User: The target is the DipZ thioredoxin-like C-terminal domain-containing protein from Pseudomonadota.

Target sequence: MGFVSPEGLRADAANAYSISQPGVNEWSLSGTWTIGAERAVLDKPDGSIVYRFSARDLHLVLGPGFRGKPVPFQVTIDGKAPGSDRGADADADGNGTVTSTRLYQLVRQSGDVEERTFEIRFFDSGVEAYAFTFG

Starting nanobody, numbered sequentially rather than by an antibody scheme: QVQLVESGGGLVQPGGSLRLSCAASGFTLSDRFSSWVRQAPGEGFEWVSSIRRDGSTDDGDSAKGRFTTSRDDAKNTLYLQMSNLQPEDTGVYYCATIEIELLLRGTLSWGQGTQVTVSS

In silico complex, binder last:
């Protein structure tokens, strides 16, 4: 399953979640999210997804906020700006915006592939998170 | 098992049209998030368009007003109808799908691509 927030999964209802530091291929949430069968929707501003991964590329399928409103985000890797490890859809400081429903290229590790902790923080509500993929 | 096969590319003059197809086998295409992606020589991948499980679409800036993405569930096939093609649209076009296996976990699959060349 991989979800490690201490509150546990509560499907199809808004629930406040807290970060728990994940092991490899585990993930947790911060903020108030409604977790459905195919996506998690952020119900209130300021939420995060944390995922520990070991891959060259990390992608995430995201959709914008309520009524299509763009949602700004910031990515960190191991608590720091991604710099040269940024993917095409974030800048070196980790900033980007969810404007349409598509796959976002968020991390591409520039050196050796290492086990890293990814976090994405969303600054506004309604954003939809569907699935991570790795390359 | 899972296969995606793009076809319909070719050489076309500026202003012309092409219809690309992506035939899926080994899975039901309408159960997945799907997209068209392209790559020009020496460049990275550019998202062209996406289609969700419910059939709704999102278009990238390069596609708006010129390209239409659709899905034929009976044929298990994704289409990209391209019109008013310009030399800048030259590249290899891929279909890509994402199977959501578990909450927030997906598997990305790509086809081999089909070459589109827009040239006089």
């Amino acid at each position: 399953m991989g979800f490690v927030s201490p509150e546990g999964l509560r499907a199809d209802a808004a629930n406040a979640y807290s970060i728990s530091q994940p092991g490899v291929n585990e993930w947790s949430l911060s903020g108030t999210w409604t977790i459905g069968a195919e996506r998690a929707v952020l119900d209130k501003p300021d939420g995060s997804i944390v995922y520990r991964f070991s891959a060259r590329d990390l992608h995430l399928v995201l959709g914008p906020g309520f009524r299509g409103k763009p949602v700004p985000f910031q990515v960190t890797i191991d608590g720091k700006a991604p710099g040269s490890d940024r993917g095409a859809d974030a800048d070196a400081d980790g900033n980007g915006t969810v404007t349409s429903t598509r796959l976002y290229q968020l991390v591409r590790q520039s050196g050796d592939v290492e086990e890293r902790t990814f976090e994405i923080r969303f600054f506004d509500s309604g954003v939809e998170a569907y699935a991570f993929t790795f390359g | 098992q899972v296969q995606l096969v793009e076809s319909g590319g070719g050489l076309v003059q500026p202003g012309g049209s092409l219809r690309l197809s992506c035939a899926a086998s080994g899975f039901t295409l309408s159960d997945r998030f799907s997209s068209w992606v392209r790559q020009a020589p020496g460049e990275g991948f550019e998202w062209v368009s996406s289609i969700r499980r419910d059939g709704s679409t999102d278009d990238g800036d390069s596609a708006k007003g010129r390209f239409t993405t659709s899905r034929d569930d009976a044929k298990n096939t994704l289409y990209l109808q391209m019109s008013n093609l310009q030399p800048e649209d030259t590249g290899v076009y891929y279909c890509a799908t994402i199977e959501i296996e578990l909450l927030l976990r997906g598997t990305l699959s790509w086809g081999q691509g089909t070459q589109v060349t827009v040239s006089s």

Expert: All structures and binding effects here are predicted, and none is measured.

User: What does I98V+L108E do in the binder's CDR3?

Expert: Ile98 rests on the target's Leu103 and Thr133, and Leu108 on Thr133. The calculation favors the pair, which becomes the running best. Val98 also reaches the target's Val61, while Glu108 hydrogen-bonds to its His59 and Thr133. A polar partner plausibly suits those polar side chains, though neither edit is tested alone.

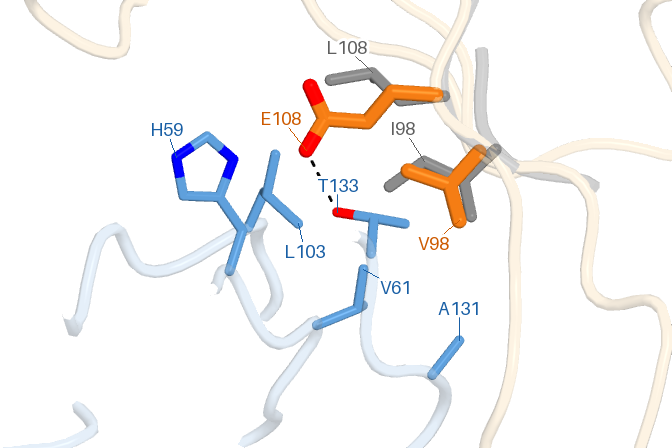
I98V+L108E near the target's His59, Val61 and Thr133, with old side chains gray, new ones orange and target residues blue. Only one of the repeated predictions is pictured each time, with dashes for its possible hydrogen bonds; a bond that most other predictions lack is treated as absent in the text.

User: How about D58N+I100A+L103F?

Expert: Asp58, in CDR2, lies against the target's Ser100 and Thr101. In CDR3, Ile100 meets the target's Tyr130, and the binder's Leu103 meets Trp27 and Ile35. This mutant is strongly disfavored. Phe103 finds a wider hydrophobic patch, but Asn58 keeps only Thr101 and Ala100 loses touch with the target. Leaving Tyr130 uncovered may be part of the cost.

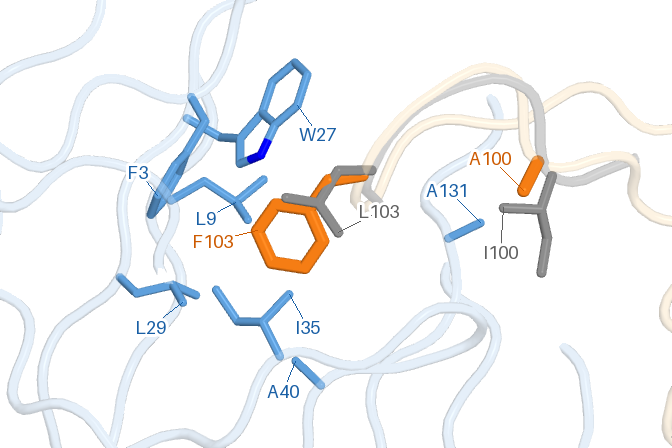
L103F and I100A, with the target's Trp27, Ile35 and Ala131.

User: And I100L+L103S, at two of the same positions?

Expert: These again replace the side chains on the target's Tyr130 and on Trp27 and Ile35. The calculation disfavors them. Leu100 keeps Tyr130 and adds Glu38, while Ser103 trades its nonpolar contacts for a backbone hydrogen bond to Trp27. Serine may be too small and polar for that patch.

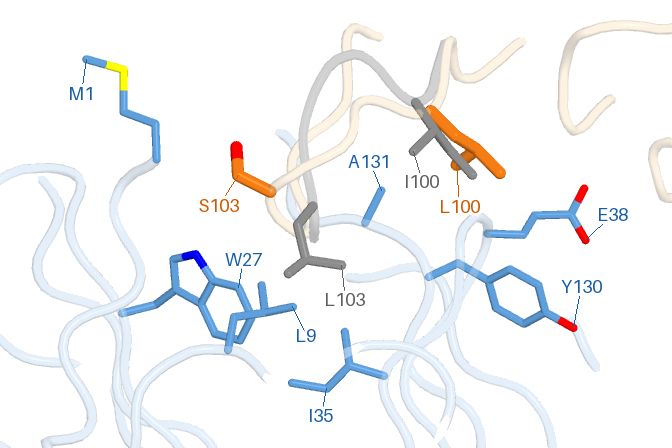
L103S and I100L, with the target's Trp27, Ile35 and Tyr130.

User: What happens with D58Y?

Expert: Asp58 sits on the target's Ser100 and Thr101, and replacing it is disfavored. Tyr58 holds only Thr101. The binder's Arg52 leaves Thr101 for Glu128 and Tyr130, and framework Phe45 loses its backbone hydrogen bond to the target's Gln105. Aspartate may help keep this side of the interface arranged.

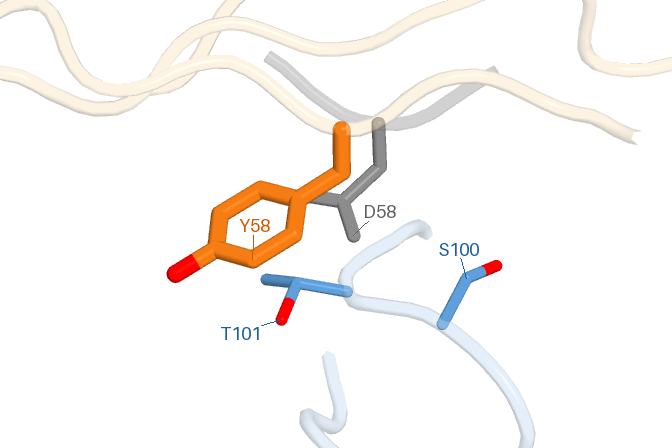
D58Y beside the target's Ser100 and Thr101.

User: What about I100F?

Expert: Ile100 touches just the target's Tyr130. This edit is favored by the calculation and joins the running best. Phe100 spans the target's Val61, Tyr130 and Ala131, so the broad ring probably covers this hydrophobic strand surface more fully than isoleucine does.

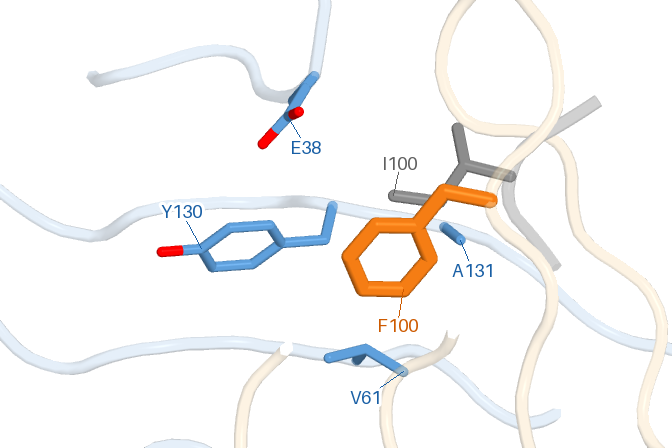
I100F among the target's Val61, Tyr130 and Ala131.

User: Does T107Y change anything?

Expert: Thr107, in CDR3, only grazes the target's Thr133. The calculation strongly disfavors the edit. Tyr107 makes no more contact, and hydrogen bonds elsewhere disappear, from Phe45 to the target's Gln105 and from Arg105 to its Asn25. The local contacts do not explain so large a penalty.

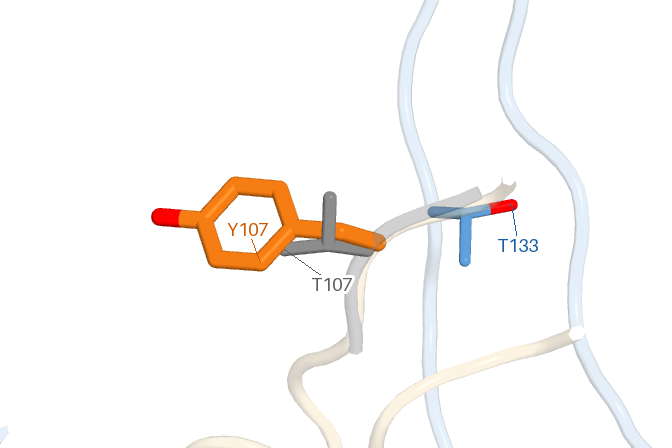
T107Y next to the target's Thr133.

User: How does S34T+L102Y+L103P fare?

Expert: Ser34 in CDR1 and Leu102 in CDR3 have no lasting partners. In the running best, the binder's Leu103 touches the target's Met1, Leu9 and Trp27, with a backbone hydrogen bond to Trp27. The calculation is about neutral, so nothing is carried forward. Tyr102 reaches the target's Ile35, Gly36 and Ala37, Pro103 gives up Met1 and the hydrogen bond, and Thr34 stays unengaged. Gains and losses may cancel.

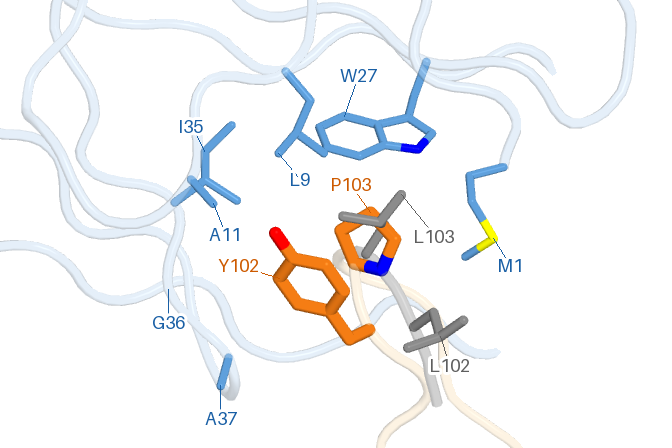
L103P and L102Y, with the target's Leu9, Trp27 and Ile35.

User: What if the edit is G106L?

Expert: Gly106, in CDR3, pairs backbone to backbone with the target's Phe132. Leucine is heavily disfavored, and the binder can no longer be placed reliably. That leaves no contacts to interpret, but such close pairing probably needs glycine's small size or backbone freedom.

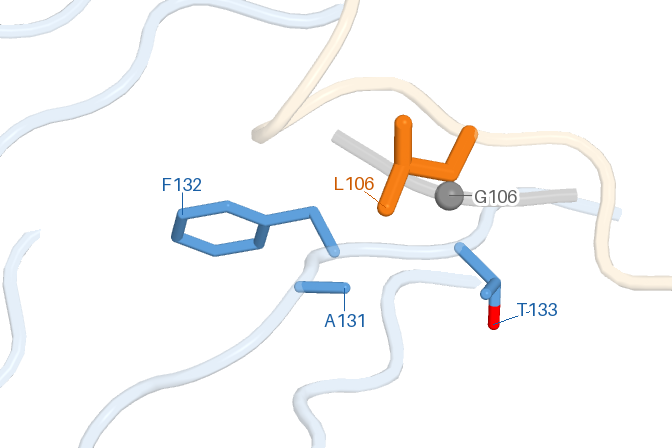
G106L by the target's Ala131, Phe132 and Thr133.

User: And R53H+D58T+L103D?

Expert: Arg53, in CDR2, forms a salt bridge with the target's Glu38. Asp58 contacts Ser100 and hydrogen-bonds to the Thr101 backbone, and the binder's Leu103 lies on Met1, Leu9 and Trp27. The combination is disfavored. His53 merely brushes Glu38, and Thr58 keeps only Ser100. Asp103 hydrogen-bonds to the target's Gly2 and Trp27 but brings charge into nonpolar surroundings. Any of these could contribute.

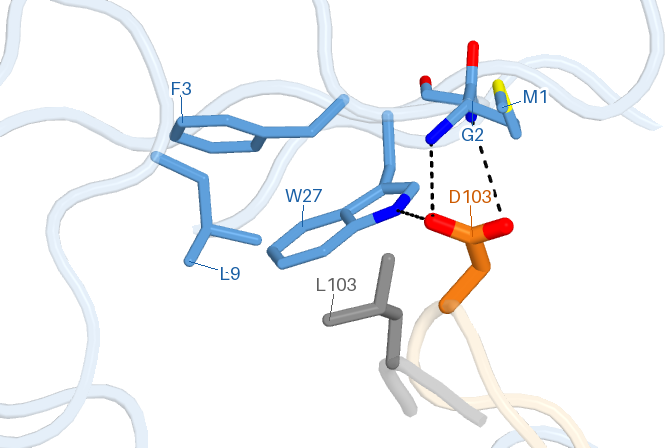
L103D near the target's Gly2, Leu9 and Trp27.

User: What comes of L102Y+L103P+T107Y?

Expert: Leu102 is unengaged, the binder's Leu103 covers the target's Met1, Leu9 and Trp27, and Thr107 skims Thr133. The mutant is neither favored nor disfavored. Tyr102 lies along the target's Leu9 and Ile35 to Ala37, Pro103 keeps Leu9 and Trp27, and Tyr107 adds nothing. The other two edits seem to offset the penalty T107Y carries alone.

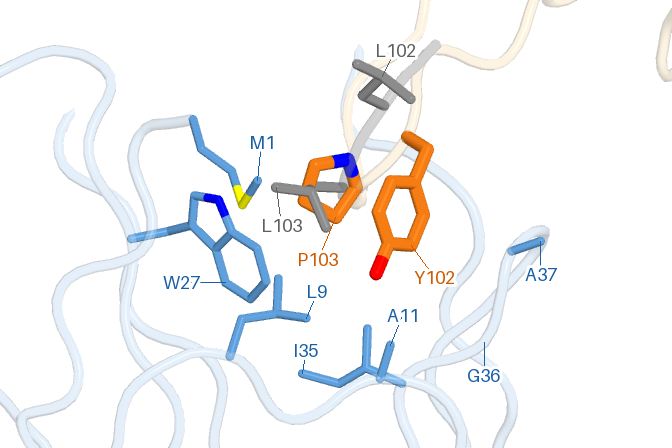
L103P and L102Y, with the target's Leu9, Trp27 and Ile35 to Ala37.

User: How about S50E+L104S+R105K?

Expert: Ser50, in CDR2, lightly touches the target's Thr101 and Arg102. In CDR3, Leu104 nestles among the target's Trp27, Ala40, Ala129 and Tyr130 and pairs with the Phe132 backbone, while Arg105 hydrogen-bonds to Asn25 and Tyr51. The calculation disfavors this set. The binder settles differently: Glu50 presses against Thr101 and Arg102, Ser104 only hydrogen-bonds to the Met1 backbone, and Lys105 moves to Phe134. Losing the leucine anchor is a likely cause, though it is not isolated.

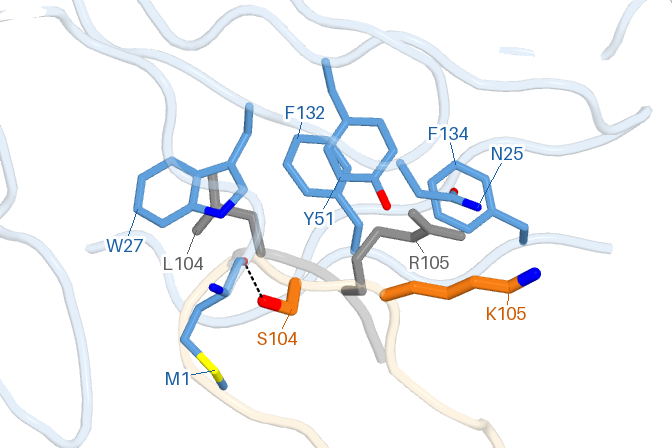
L104S and R105K near the target's Met1, Trp27 and Phe132, with the old binder overlaid on the new pose.

User: What does F33Y do?

Expert: Phe33, in CDR1, contacts the target's Val61, Thr101 and Arg102. Adding the hydroxyl is disfavored. Tyr33 retains only Val61, which suggests that the site lacks room or a partner for the polar tip.

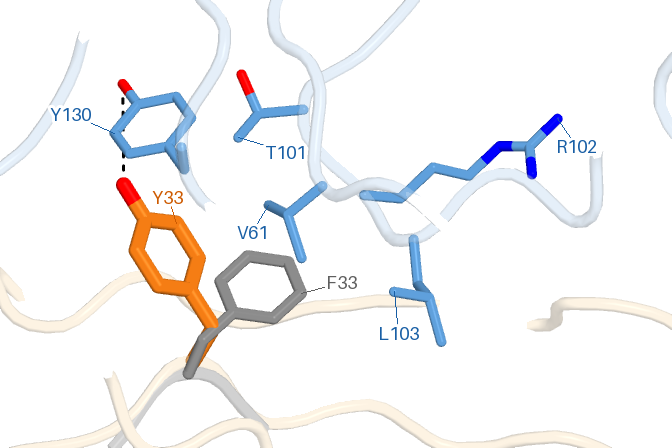
F33Y among the target's Val61, Thr101 and Arg102.

User: And R105F?

Expert: Arg105 hydrogen-bonds to the target's Asn25 backbone and to Tyr51. The calculation shows no real preference, so arginine stays. Phe105 leans on the target's Phe134 instead, and Leu104 gains backbone pairing with Tyr130. The arginine's bonds appear replaceable.

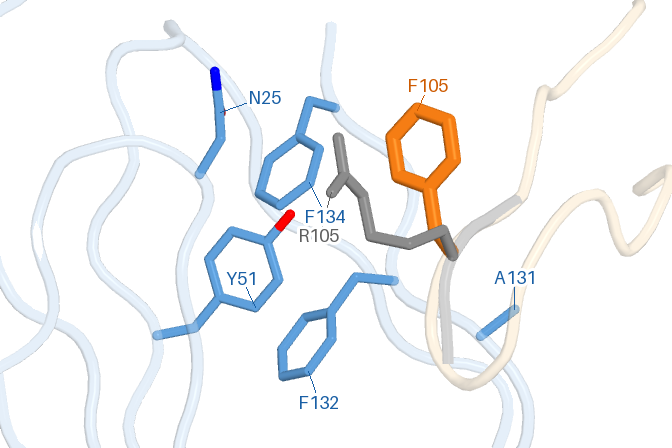
R105F with the target's Asn25, Tyr51 and Phe134.

User: What about S50G+D58S?

Expert: Ser50 brushes the target's Thr101 and Arg102, and Asp58 holds Ser100 and Thr101, including a hydrogen bond to the latter's backbone. Together the edits are strongly disfavored. Gly50 loses contact, and Ser58 hardly reaches either partner. Shortening both side chains probably loosens CDR2's hold on this target loop.

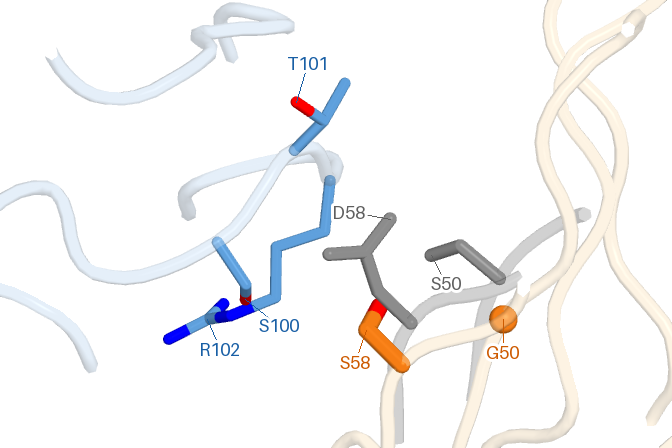
D58S and S50G facing the target's Ser100, Thr101 and Arg102.

User: How does L103P+T107Y compare?

Expert: The binder's Leu103 meets the target's Met1, Leu9 and Trp27, and Thr107 only skims Thr133. The calculation disfavors this pair. Pro103 moves to the target's Ile35, and Tyr107 remains peripheral. The same pair is neutral when L102Y accompanies it, so Tyr102 helps in that setting, presumably through its added contacts.

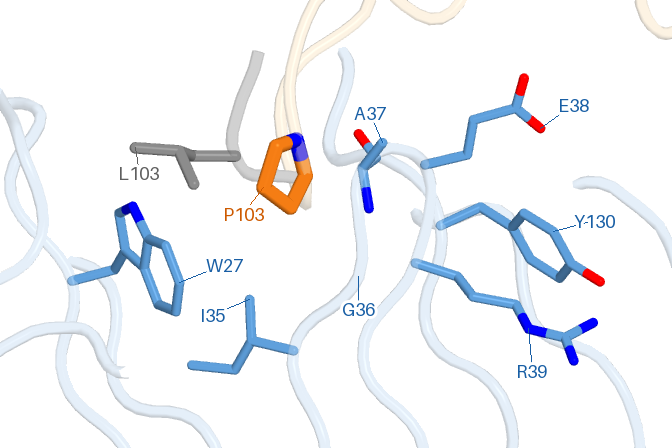
L103P near the target's Trp27 and Ile35.

User: And R53K+F100Y+E108T?

Expert: Arg53 pairs with the target's Glu38, Phe100 covers Val61, Tyr130 and Ala131, and Glu108 hydrogen-bonds to His59 and Thr133. The result is about even, leaving the running best unchanged. The binder repositions, with Lys53 and Tyr100 both hydrogen-bonding to the target's Glu38, Tyr100 leaving Val61, and Thr108 losing the glutamate's bonds. The new polar contacts may compensate for those losses.

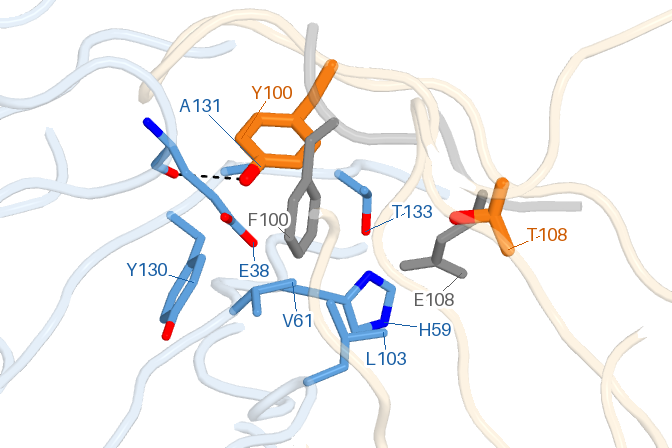
F100Y and E108T, with the target's Glu38, His59, Tyr130 and Thr133.

User: What happens with R53Q+S56R+L103P?

Expert: Arg53 makes the salt bridge to the target's Glu38, Ser56 in CDR2 has no regular partner, and the binder's Leu103 lies on Met1, Leu9 and Trp27. This mutant is favored by the calculation and becomes the running best. Neither Gln53 nor Arg56 engages the target consistently, and Pro103 rests on its Ile35. Leu104 gains contact with Ile49 and Phe132, plus backbone pairing with Tyr130. Proline may shape the loop to seat Leu104, but similar contacts appear in the disfavored L103P+T107Y, so the credit cannot go to proline alone.

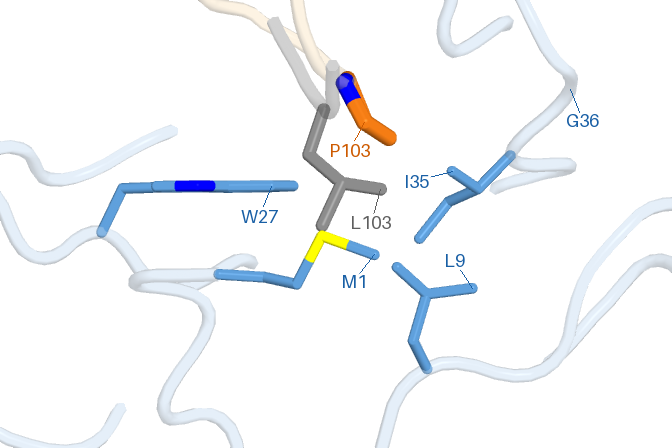
L103P with the target's Leu9, Trp27 and Ile35.

User: Which design is best overall, and what does this target want?

Expert: The best carries R53Q+S56R+I98V+I100F+L103P+L108E. The calculation favors it strongly over the start, with a confidently predicted interface.

Final sequence: QVQLVESGGGLVQPGGSLRLSCAASGFTLSDRFSSWVRQAPGEGFEWVSSIRQDGRTDDGDSAKGRFTTSRDDAKNTLYLQMSNLQPEDTGVYYCATVEFELPLRGTESWGQGTQVTVSS

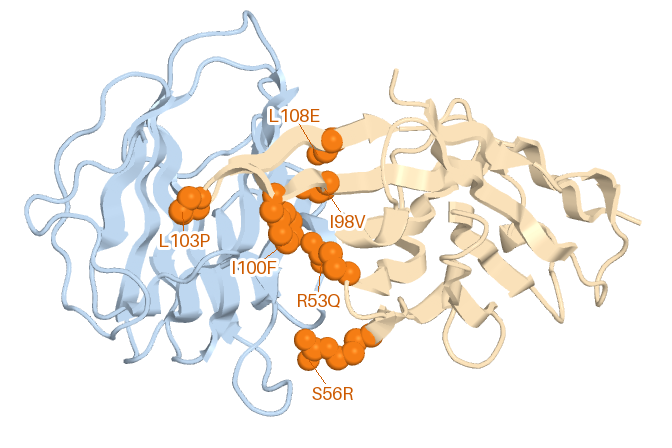
The final complex, with the target pale blue, the binder pale orange and side chains that differ from the start as orange spheres.

The predictions favor a CDR3 that lies along the target's strand from Ala129 to Thr133. That means glycine at binder position 106 to pair with Phe132, leucine at 104 among Trp27, Ile49 and Tyr130, and an aromatic ring at 100 over Val61, Tyr130 and Ala131. Valine at 98 and glutamate at 108 are favored together, the glutamate bonding to His59 and Thr133. Around the target's Ser100 to Arg102, the predictions favor keeping the binder's Phe33, Ser50 and Asp58.

There is more freedom at binder position 105, and the salt bridge from position 53 appears dispensable. Proline at 103 depends on the edits accompanying it. The changes to avoid are bulk at 106, tyrosine at 33 or 58, and tyrosine at 107 without compensation. On the weaker evidence of combined edits, the predictions also discourage alanine at 100, small polar residues at 103 or 104, and shortening 50 and 58 together.